# Designing a minibinder for the chloroplast ATP synthase epsilon chain

The target is the chloroplastic ATP synthase epsilon chain from rosids.

Target sequence: MTLNLCVMTSKRILWDSKVKVKEIILSTDSGQIGVLPNHIPTVTGLDMGVLKIRLNEQWFTIAVMGGFARIVNNEIMVFAHDAERGSDIDPQEAQQTLQIAEDHLRKAKAEGEETTEADQAVKRAKLRIKAIHAISVTSEYVQIEEPTA

Starting binder: DEYKRERRRILKELQEEAKELAEQVKRDGKHNPRIEAIIADMISFLGKLIRIADSDDEEFFERIREFFRELLELLKNGDVEKIEAAAARRRRR

The predicted pose of the binder on its target:
């Protein structure tokens, strides 16, 4: 048995499950949950985290910047405030963005400014890097095709 | 252009249903802050979709309509409060 996954933002569909998914790991505000076939009906909020998707022995990732999910009848629908496929993230750009965000946070703290937006920018940048690295931790050479959007 | 106006109308109807559900959840005294937060997120996302409802991506909006209709029905008719409460207990350790 397999799962059907659809991941979308307010602008586009990022993943549409024409390839059957074996397992998903969601980051919720109550912790991580693993979703296998025949999971009970669930509606949950999503925290900032990496959505992990298993196709056979290969894992794919999506950086999810919060949202909510519905799990019913082996269908998972994720609606994210913003999201990026881990495979679409340029590692050099992500590292530069993290550096910029960290510098802005350091400056805001040093000047006694409000830091909420700067903290969020750092969290977002770290999440993007985490999504890149989660792919490489699962396998050195991955041969299965990622579904197109 | 008629289908774009119909699309916007459907999205506004879904948003109004979500707003009514938010009030019902509060009124029923079955208070669950996480369910309320999810409904608030739904209302916000529907607002964003209404602002771009005149785009040409018909498949995207049909998937959106299907998604939110099903979600609203689940929240109205299911024991979602119990499901969310079980997930929330995992964090309290």
């Amino acid at each position: 048995m397999t799962l059907n996954l659809c991941v979308m933002t307010s602008k586009r569909i990022l993943w549409d499950s024409k390839v059957k998914v074996k397992e998903i790991i969601l980051s919720t505000d109550s912790g991580q949950i693993g979703v296998l076939p025949n999971h009970i009906p669930t509606v949950t909020g999503l925290d900032m985290g990496v959505l992990k998707i298993r196709l056979n022995e290969q894992w794919f990732t999506i950086a999810v910047m919060g949202g909510f999910a519905r799990i019913v009848n082996n269908e998972i629908m994720v609606f994210a405030h913003d999201a990026e496929r881990g495979s679409d993230i340029d590692p050099q750009e992500a590292q530069q963005t993290l550096q910029i965000a960290e510098d802005h946070l350091r400056k805001a703290k040093a000047e006694g400014e409000e830091t909420t937006e700067a903290d969020q920018a750092v969290k977002r940048a770290k999440l993007r890097i985490k999504a890149i690295h989660a792919i490489s931790v699962t396998s050195e050479y991955v041969q299965i095709e990622e579904p197109t959007a | 252009d008629e289908y774009k106006r119909e699309r916007r109308r459907i999205l506004k109807e879904l948003q109004e249903e979500a707003k009514e559900l938010a009030e019902q959840v509060k009124r029923d005294g079955k208070h669950n802050p996480r369910i309320e937060a999810i409904i608030a997120d739904m209302i916000s996302f529907l607002g964003k979709l209404i602002r771009i409802a005149d785009s040409d991506d018909e498949e995207f909006f049909e998937r959106i309509r299907e998604f939110f209709r099903e979600l609203l029905e689940l929240l109205k008719n299911g024991d979602v409060e119990k499901i969310e409460a079980a997930a929330a207990r995992r964090r309290r350790r």

Every structure and binding outcome here is a computer prediction, not a laboratory measurement.

## Round 1

How does binding respond to changing the binder's arginine 63 to glutamate, leucine 74 to phenylalanine, glutamate 84 to aspartate and alanine 88 to proline?

Predicted binding is severely impaired, so the starting design remains the reference, the best so far. Binder Arg63, in helix 3, forms a salt bridge with target Asp16, which glutamate might repel. However, the variant cannot be placed reliably, and no single replacement can be blamed.

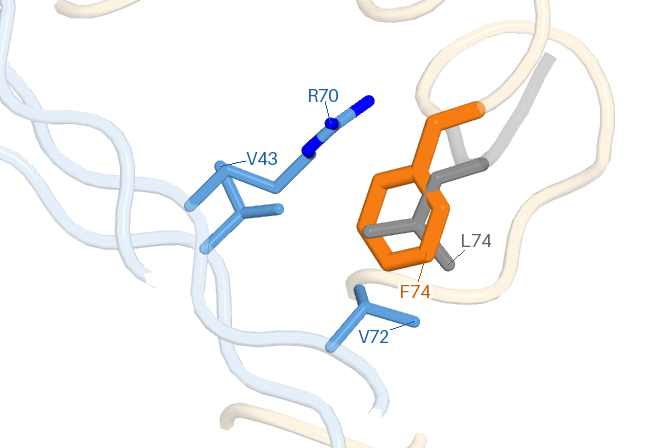
Leucine 74 (gray, old) to phenylalanine (orange, new), with target Val43, Arg70 and Val72 (blue). Throughout, dashed lines are the polar contacts of just the one model drawn; a bond that most other predictions lack is treated as absent in the text.

## Round 2

Should arginine 63 to methionine, phenylalanine 68 to valine, glutamate 70 to isoleucine and arginine 91 to glutamine be carried forward?

No, they seem to undermine predicted binding badly, leaving no dependable pose. The binder gives up the charges that pair Arg63 with target Asp16 and Glu70 with target Arg70. It also loses a ring lying against target Phe68 and Phe79. Any of these losses could matter.

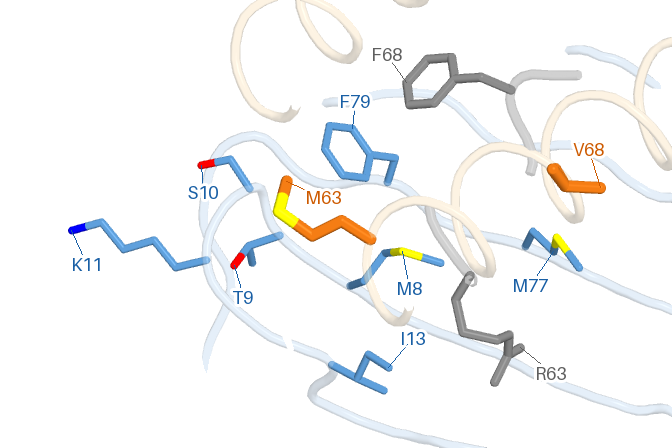
Phenylalanine 68 to valine and arginine 63 to methionine, laid onto the earlier pose, near target Met8, Ile13 and Phe79.

## Round 3

Is a variant with phenylalanine 67 to leucine, phenylalanine 68 to tyrosine, leucine 74 to histidine and arginine 90 to alanine a weaker binder than the reference?

Yes, it is predicted to be far weaker, and its placement is uncertain. In the reference, the two helix 3 phenylalanines cover target Met8, Phe68, Met77 and Phe79, while binder Leu74 meets target Val43 and Arg70. Adding polar groups to this largely oily surface may be costly.

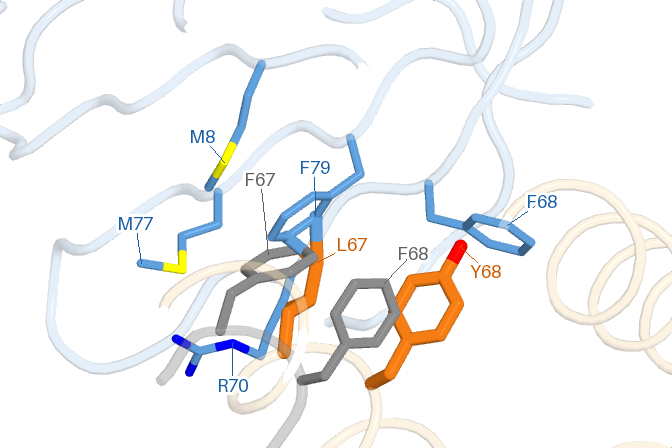
Phenylalanine 67 to leucine and phenylalanine 68 to tyrosine, with target Met8, Phe68, Met77 and Phe79.

## Round 4

Would the design bind better or worse after isoleucine 83 to methionine?

Neither: predicted binding is similar, and the reference stands. Binder Ile83, in a loop after helix 3, rests on target Thr42. Methionine keeps that contact and also reaches target Pro41, suggesting that another sizeable nonpolar side chain serves equally well.

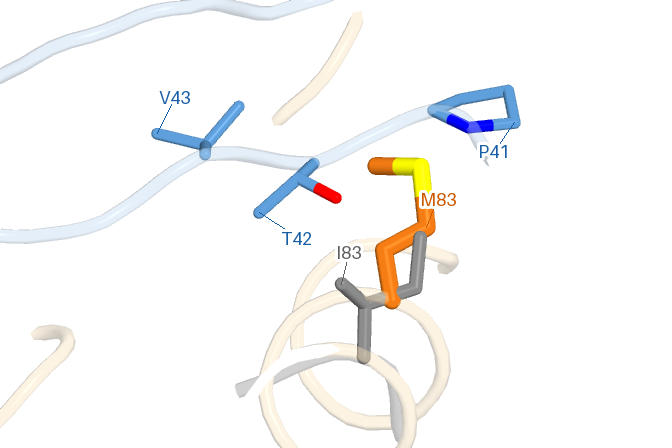
Isoleucine 83 to methionine, with target Pro41, Thr42 and Val43.

## Round 5

Suppose glutamate 84 to proline and arginine 90 to alanine were present: would the design become a poorer binder?

Yes, a poorer one in the prediction. Binder Glu84 only grazes target Val43 and Thr44, and binder Arg90 brushes target Ile33. Both contacts fade and the pose shifts. Proline lacks a backbone amide hydrogen and may suit the binder's short strand poorly, though its effect is not isolated.

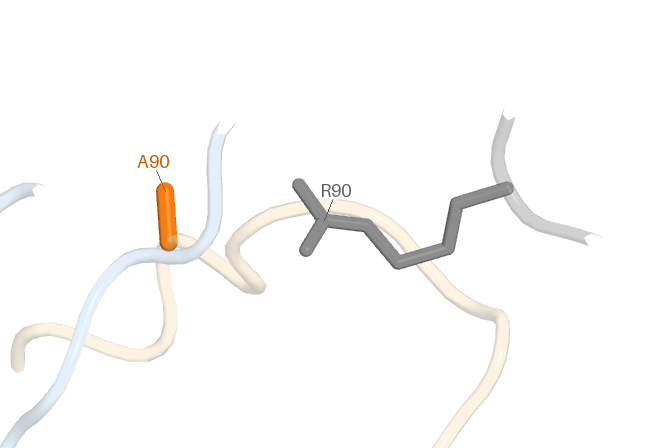
Arginine 90 to alanine, with the old binder laid onto the new pose and no target residue close enough to draw.

## Round 6

What does isoleucine 83 to serine do to affinity?

It lowers predicted affinity. Where isoleucine sits against target Thr42, serine merely skims target Ile40, Pro41 and Thr42. Since methionine is tolerated, this position probably benefits from nonpolar bulk.

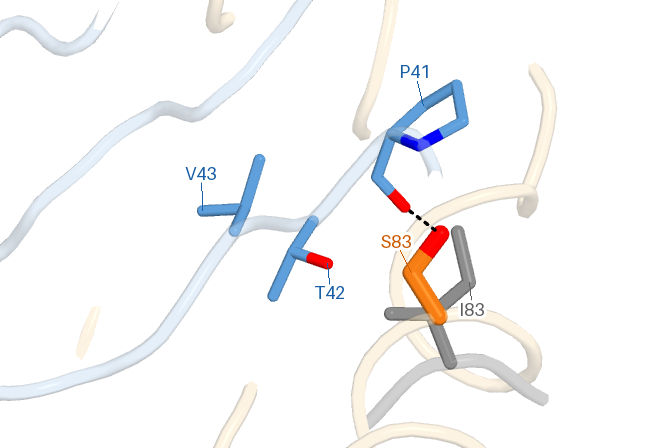
Isoleucine 83 to serine, with target Pro41, Thr42 and Val43.

## Round 7

How does binding respond to arginine 91 to histidine?

Predicted binding improves, and this variant becomes the reference. Arg91, in the binder's tail, hardly reaches target Ser30, and histidine makes no lasting contact. Elsewhere, an unfavorable approach between binder Glu59 and target Asp16 disappears, but the local contacts do not explain the gain.

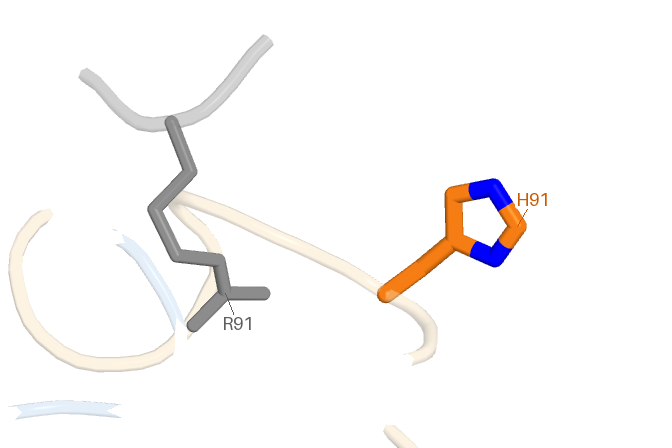
Arginine 91 to histidine, with the old binder laid onto the new pose and no target residue close enough to draw.

## Round 8

Should arginine 34 to alanine, isoleucine 38 to arginine, phenylalanine 60 to methionine and glutamate 70 to tyrosine be kept?

No, predicted binding falls steeply and no convincing pose emerges. The replacements remove salt bridges to target Asp29 and Arg70, along with the ring covering the target's Ser10 to Ile13 loop. They also put a charge where binder Ile38, in helix 2, fits against target Val43, Thr44 and Gly45. Their separate costs are unknown.

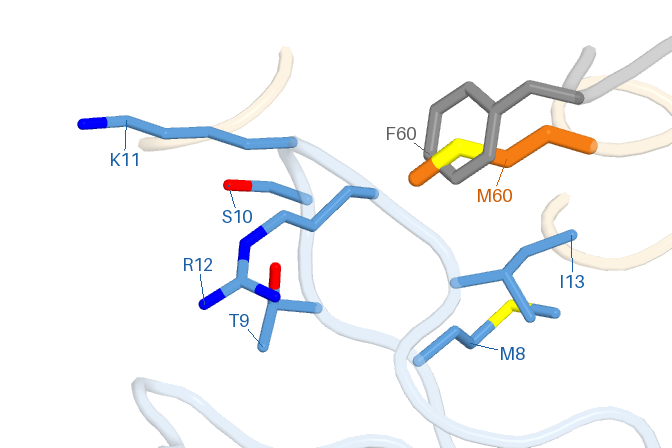
Phenylalanine 60 to methionine, with target Met8 through Ile13.

## Round 9

Is the variant with only leucine 74 to phenylalanine worse at binding than the reference?

Yes, it is predicted to be worse. Leucine lightly touches target Val43, Arg70 and Val72, whereas the ring presses against Pro41, Val43 and Val72. The pose shifts, and binder Phe45 loses target Phe68. In this design, closer local packing seems to cost contact elsewhere.

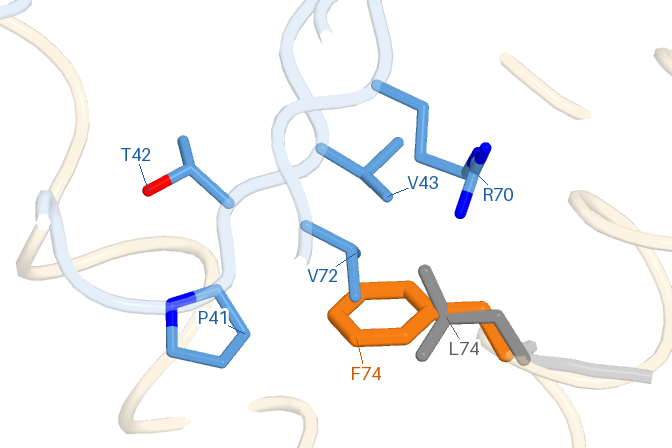
Leucine 74 to phenylalanine, with target Pro41, Val43, Arg70 and Val72.

## Round 10

Would the design bind better or worse after phenylalanine 67 to alanine and alanine 85 to valine?

Better, according to the prediction, and both enter the reference. Binder Ala67 keeps target Met77 and Phe79 but releases Met8. Binder Arg63 now reaches target Cys6, and binder Leu71 reaches target Phe79, so less bulk may let helix 3 settle closer. Binder Val85 makes no stable contact, but valine favors strands and could also contribute.

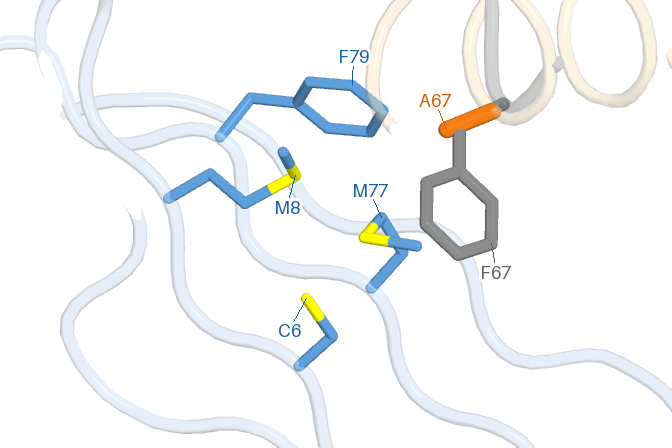
Phenylalanine 67 to alanine, with target Cys6, Met8, Met77 and Phe79.

## Round 11

Suppose isoleucine 38 to leucine, phenylalanine 45 to valine, phenylalanine 68 to glutamine and glutamate 70 to serine were present: would binding suffer?

Yes, heavily in the prediction, with no trustworthy pose. The binder's Phe45 and Phe68 both lie against the target's Phe68 and Phe79. Removing both rings plausibly hollows out this aromatic cluster, although the lost salt bridge to target Arg70 and the reshaped residue 38 may add to the damage.

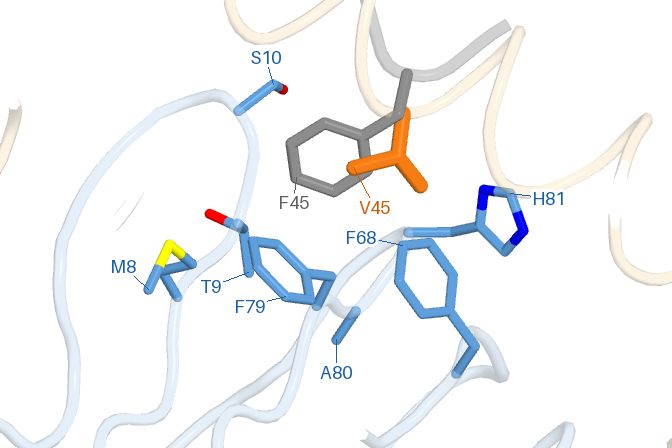
Phenylalanine 45 to valine, with target Thr9, Ser10, Phe68 and Phe79.

## Round 12

What do leucine 74 to phenylalanine, glutamate 84 to glutamine, alanine 86 to isoleucine and arginine 89 to lysine do to affinity?

They raise predicted affinity, and all four join the reference. The pose shifts, and the binder's previously loose strand pairs with a target strand. Binder Gln84 makes backbone hydrogen bonds with target Pro41 and Val43 and also bonds to Thr42. Binder Ile86 extends the pairing to target Val43 and Gly45 while resting against Thr28, Thr42 and Thr44. Isoleucine's preference for strands may help.

Binder Lys89, previously out of contact, meets target Asp29 and Asp47. Binder Phe74, unfavorable alone in round 9, now lies against target Pro41, Arg70 and Val72. The pairing probably outweighs some contacts lost by helix 2, but the credit belongs to the set.

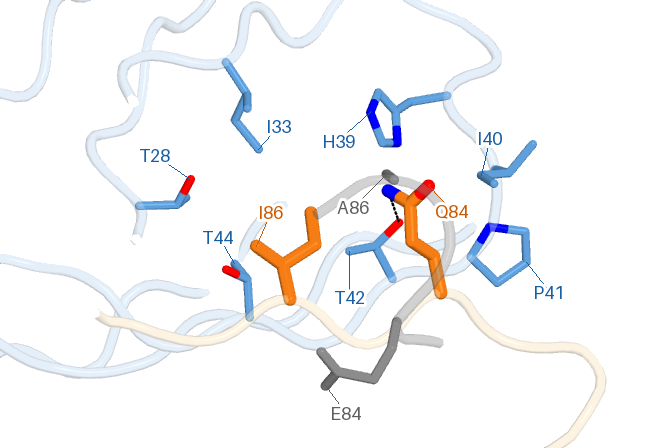
Glutamate 84 to glutamine and alanine 86 to isoleucine, with target Thr28, Ile40, Pro41, Thr42 and Thr44.

## Round 13

How does binding respond to phenylalanine 45 to leucine?

Predicted binding is greatly impaired, so phenylalanine stays. In helix 2, the ring spans target Thr9, Ser10, Phe68 and Phe79. Leucine trades Thr9 for His81 and keeps the rest, but binder Ile52, Phe60 and Ala67 lose target Lys11, Ser10 and Met77, respectively. The broad, flat ring appears to help seat both helices.

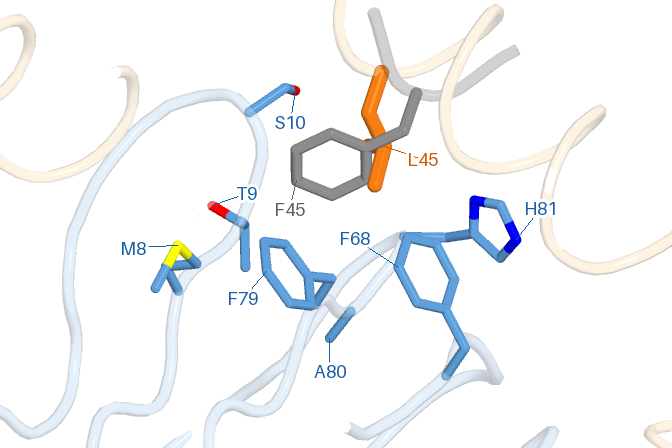
Phenylalanine 45 to leucine, with target Thr9, Ser10, Phe68, Phe79 and His81.

## Round 14

Should isoleucine 52 to valine, leucine 71 to threonine, alanine 87 to glycine and alanine 88 to glycine go forward?

They look optional, since predicted binding hardly moves, and the reference is retained. Binder Val52 loses target Lys11, binder Thr71 loses target Phe68, and the glycines loosen the tail's hold around target Asp29 and Asp47. New contacts may compensate, including binder Ile38 with target Phe68 and a hydrogen bond from binder Asp41 to target His81.

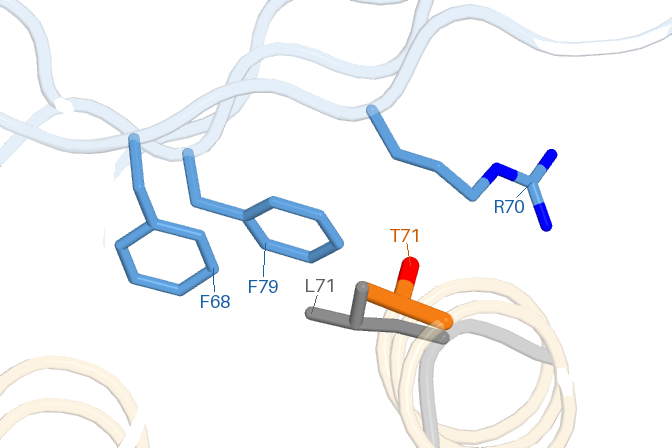
Leucine 71 to threonine, with target Phe68, Arg70 and Phe79.

## Round 15

Is a variant with phenylalanine 45 to leucine, leucine 71 to threonine, isoleucine 83 to valine and valine 85 to isoleucine worse than the reference?

Yes, its predicted binding is far worse. Binder residues 45, 68 and 71 all lose target Phe68, and binder Gln84 loses its backbone bond to target Pro41. Leucine at 45 is very costly alone and could account for the drop, though the other replacements are not cleared.

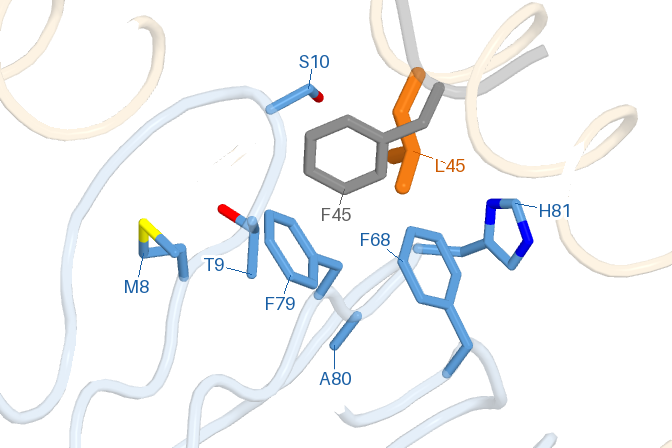
Phenylalanine 45 to leucine, with target Thr9, Ser10, Phe68, Phe79 and His81.

## Round 16

Would the design bind better or worse after serine 44 to glutamate?

Neither, as predicted binding is comparable, and the reference keeps serine. This helix 2 residue has no persistent target contact. Glutamate reaches target His81, as does the neighboring binder Phe45, but this extra contact at the rim apparently adds little.

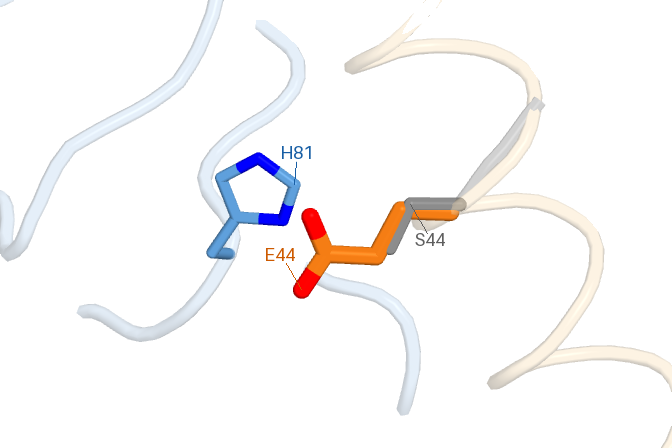
Serine 44 to glutamate, with target His81.

## Round 17

Suppose isoleucine 64 to tyrosine were present: would the design become a poorer binder?

Yes, a much poorer one in the prediction. Isoleucine, in helix 3, rests on target Met8. Tyrosine also reaches target Thr9 and Ile13 and hydrogen bonds to the backbone of Thr9 and Arg12. Yet binder Phe45, Ile52 and Phe60 lose target Phe68, Lys11 and Ser10, respectively, suggesting that the larger side chain disturbs the surrounding fit.

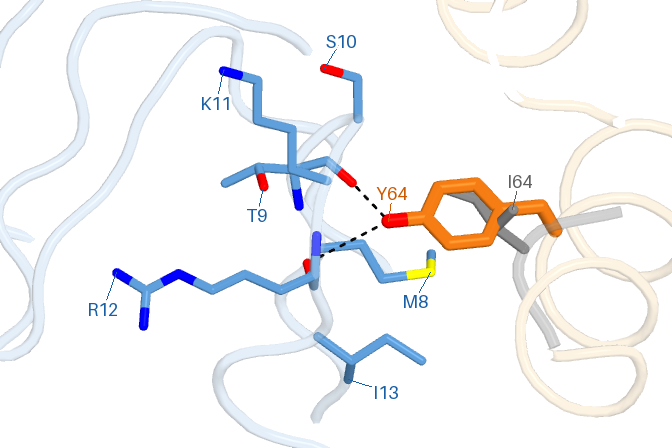
Isoleucine 64 to tyrosine, with target Met8, Thr9, Arg12 and Ile13.

## Round 18

What do isoleucine 38 to histidine and leucine 75 to valine do to affinity?

They lower predicted affinity sharply, leaving the pose unresolved and the reference unchanged. Both original residues touch target Val43, and binder Ile38 also covers target Thr44 and Gly45. A polar ring and a shorter side chain may together leave this strand poorly covered.

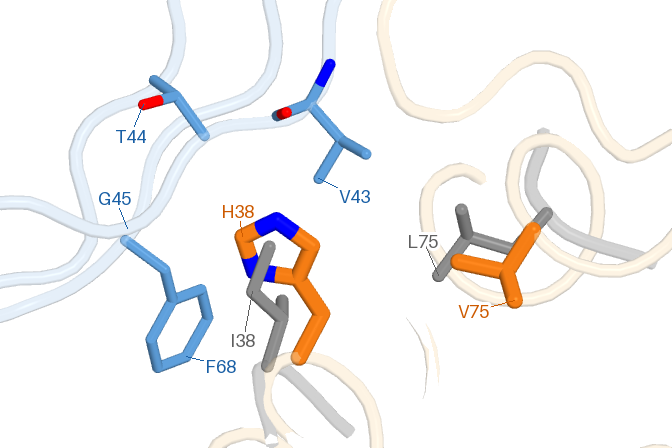
Isoleucine 38 to histidine and leucine 75 to valine, laid onto the earlier pose, with target Val43, Thr44, Gly45 and Phe68.

## What does this target want from a binder?

The best design comes from round 12 and is predicted to bind far better than the start, with a confidently modelled interface. It carries Ala67, Phe74, Gln84, Val85, Ile86, Lys89 and His91.

Final binder: DEYKRERRRILKELQEEAKELAEQVKRDGKHNPRIEAIIADMISFLGKLIRIADSDDEEFFERIREAFRELLEFLKNGDVEKIQVIAAKRHRR

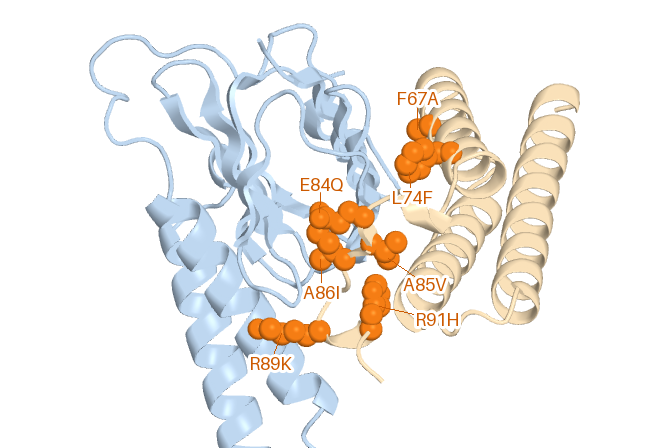
The final complex, with the target pale blue, the binder pale orange and side chains that differ from the start as orange spheres.

The predictions favor a snug nonpolar cover over target Met8, Phe68, Met77 and Phe79. The clearest requirements in the binder are an aromatic ring at 45 and a compact aliphatic residue at 64. Small alanine suits 67, at least alongside Val85.

They also favor a binder strand paired with target Pro41 to Gly45, with glutamine at 84 and beta-branched residues at 85 and 86. Phe74 accompanies this arrangement but is unfavorable alone in the earlier design.

Binder Ile38 and Leu75 cover target Val43, binder Phe60 covers the target's Ser10 to Ile13 loop, and binder Phe68 joins the aromatic cluster. Binder Arg34, Arg63 and Glu70 form salt bridges with target Asp29, Asp16 and Arg70, respectively. All seem worth keeping, although they are only ever replaced in groups.

The predictions argue against shrinking binder residue 45, putting tyrosine at 64 or serine at 83, and stripping several rings or salt bridges at once. Extra local contacts are not worth having when they disturb the surrounding fit.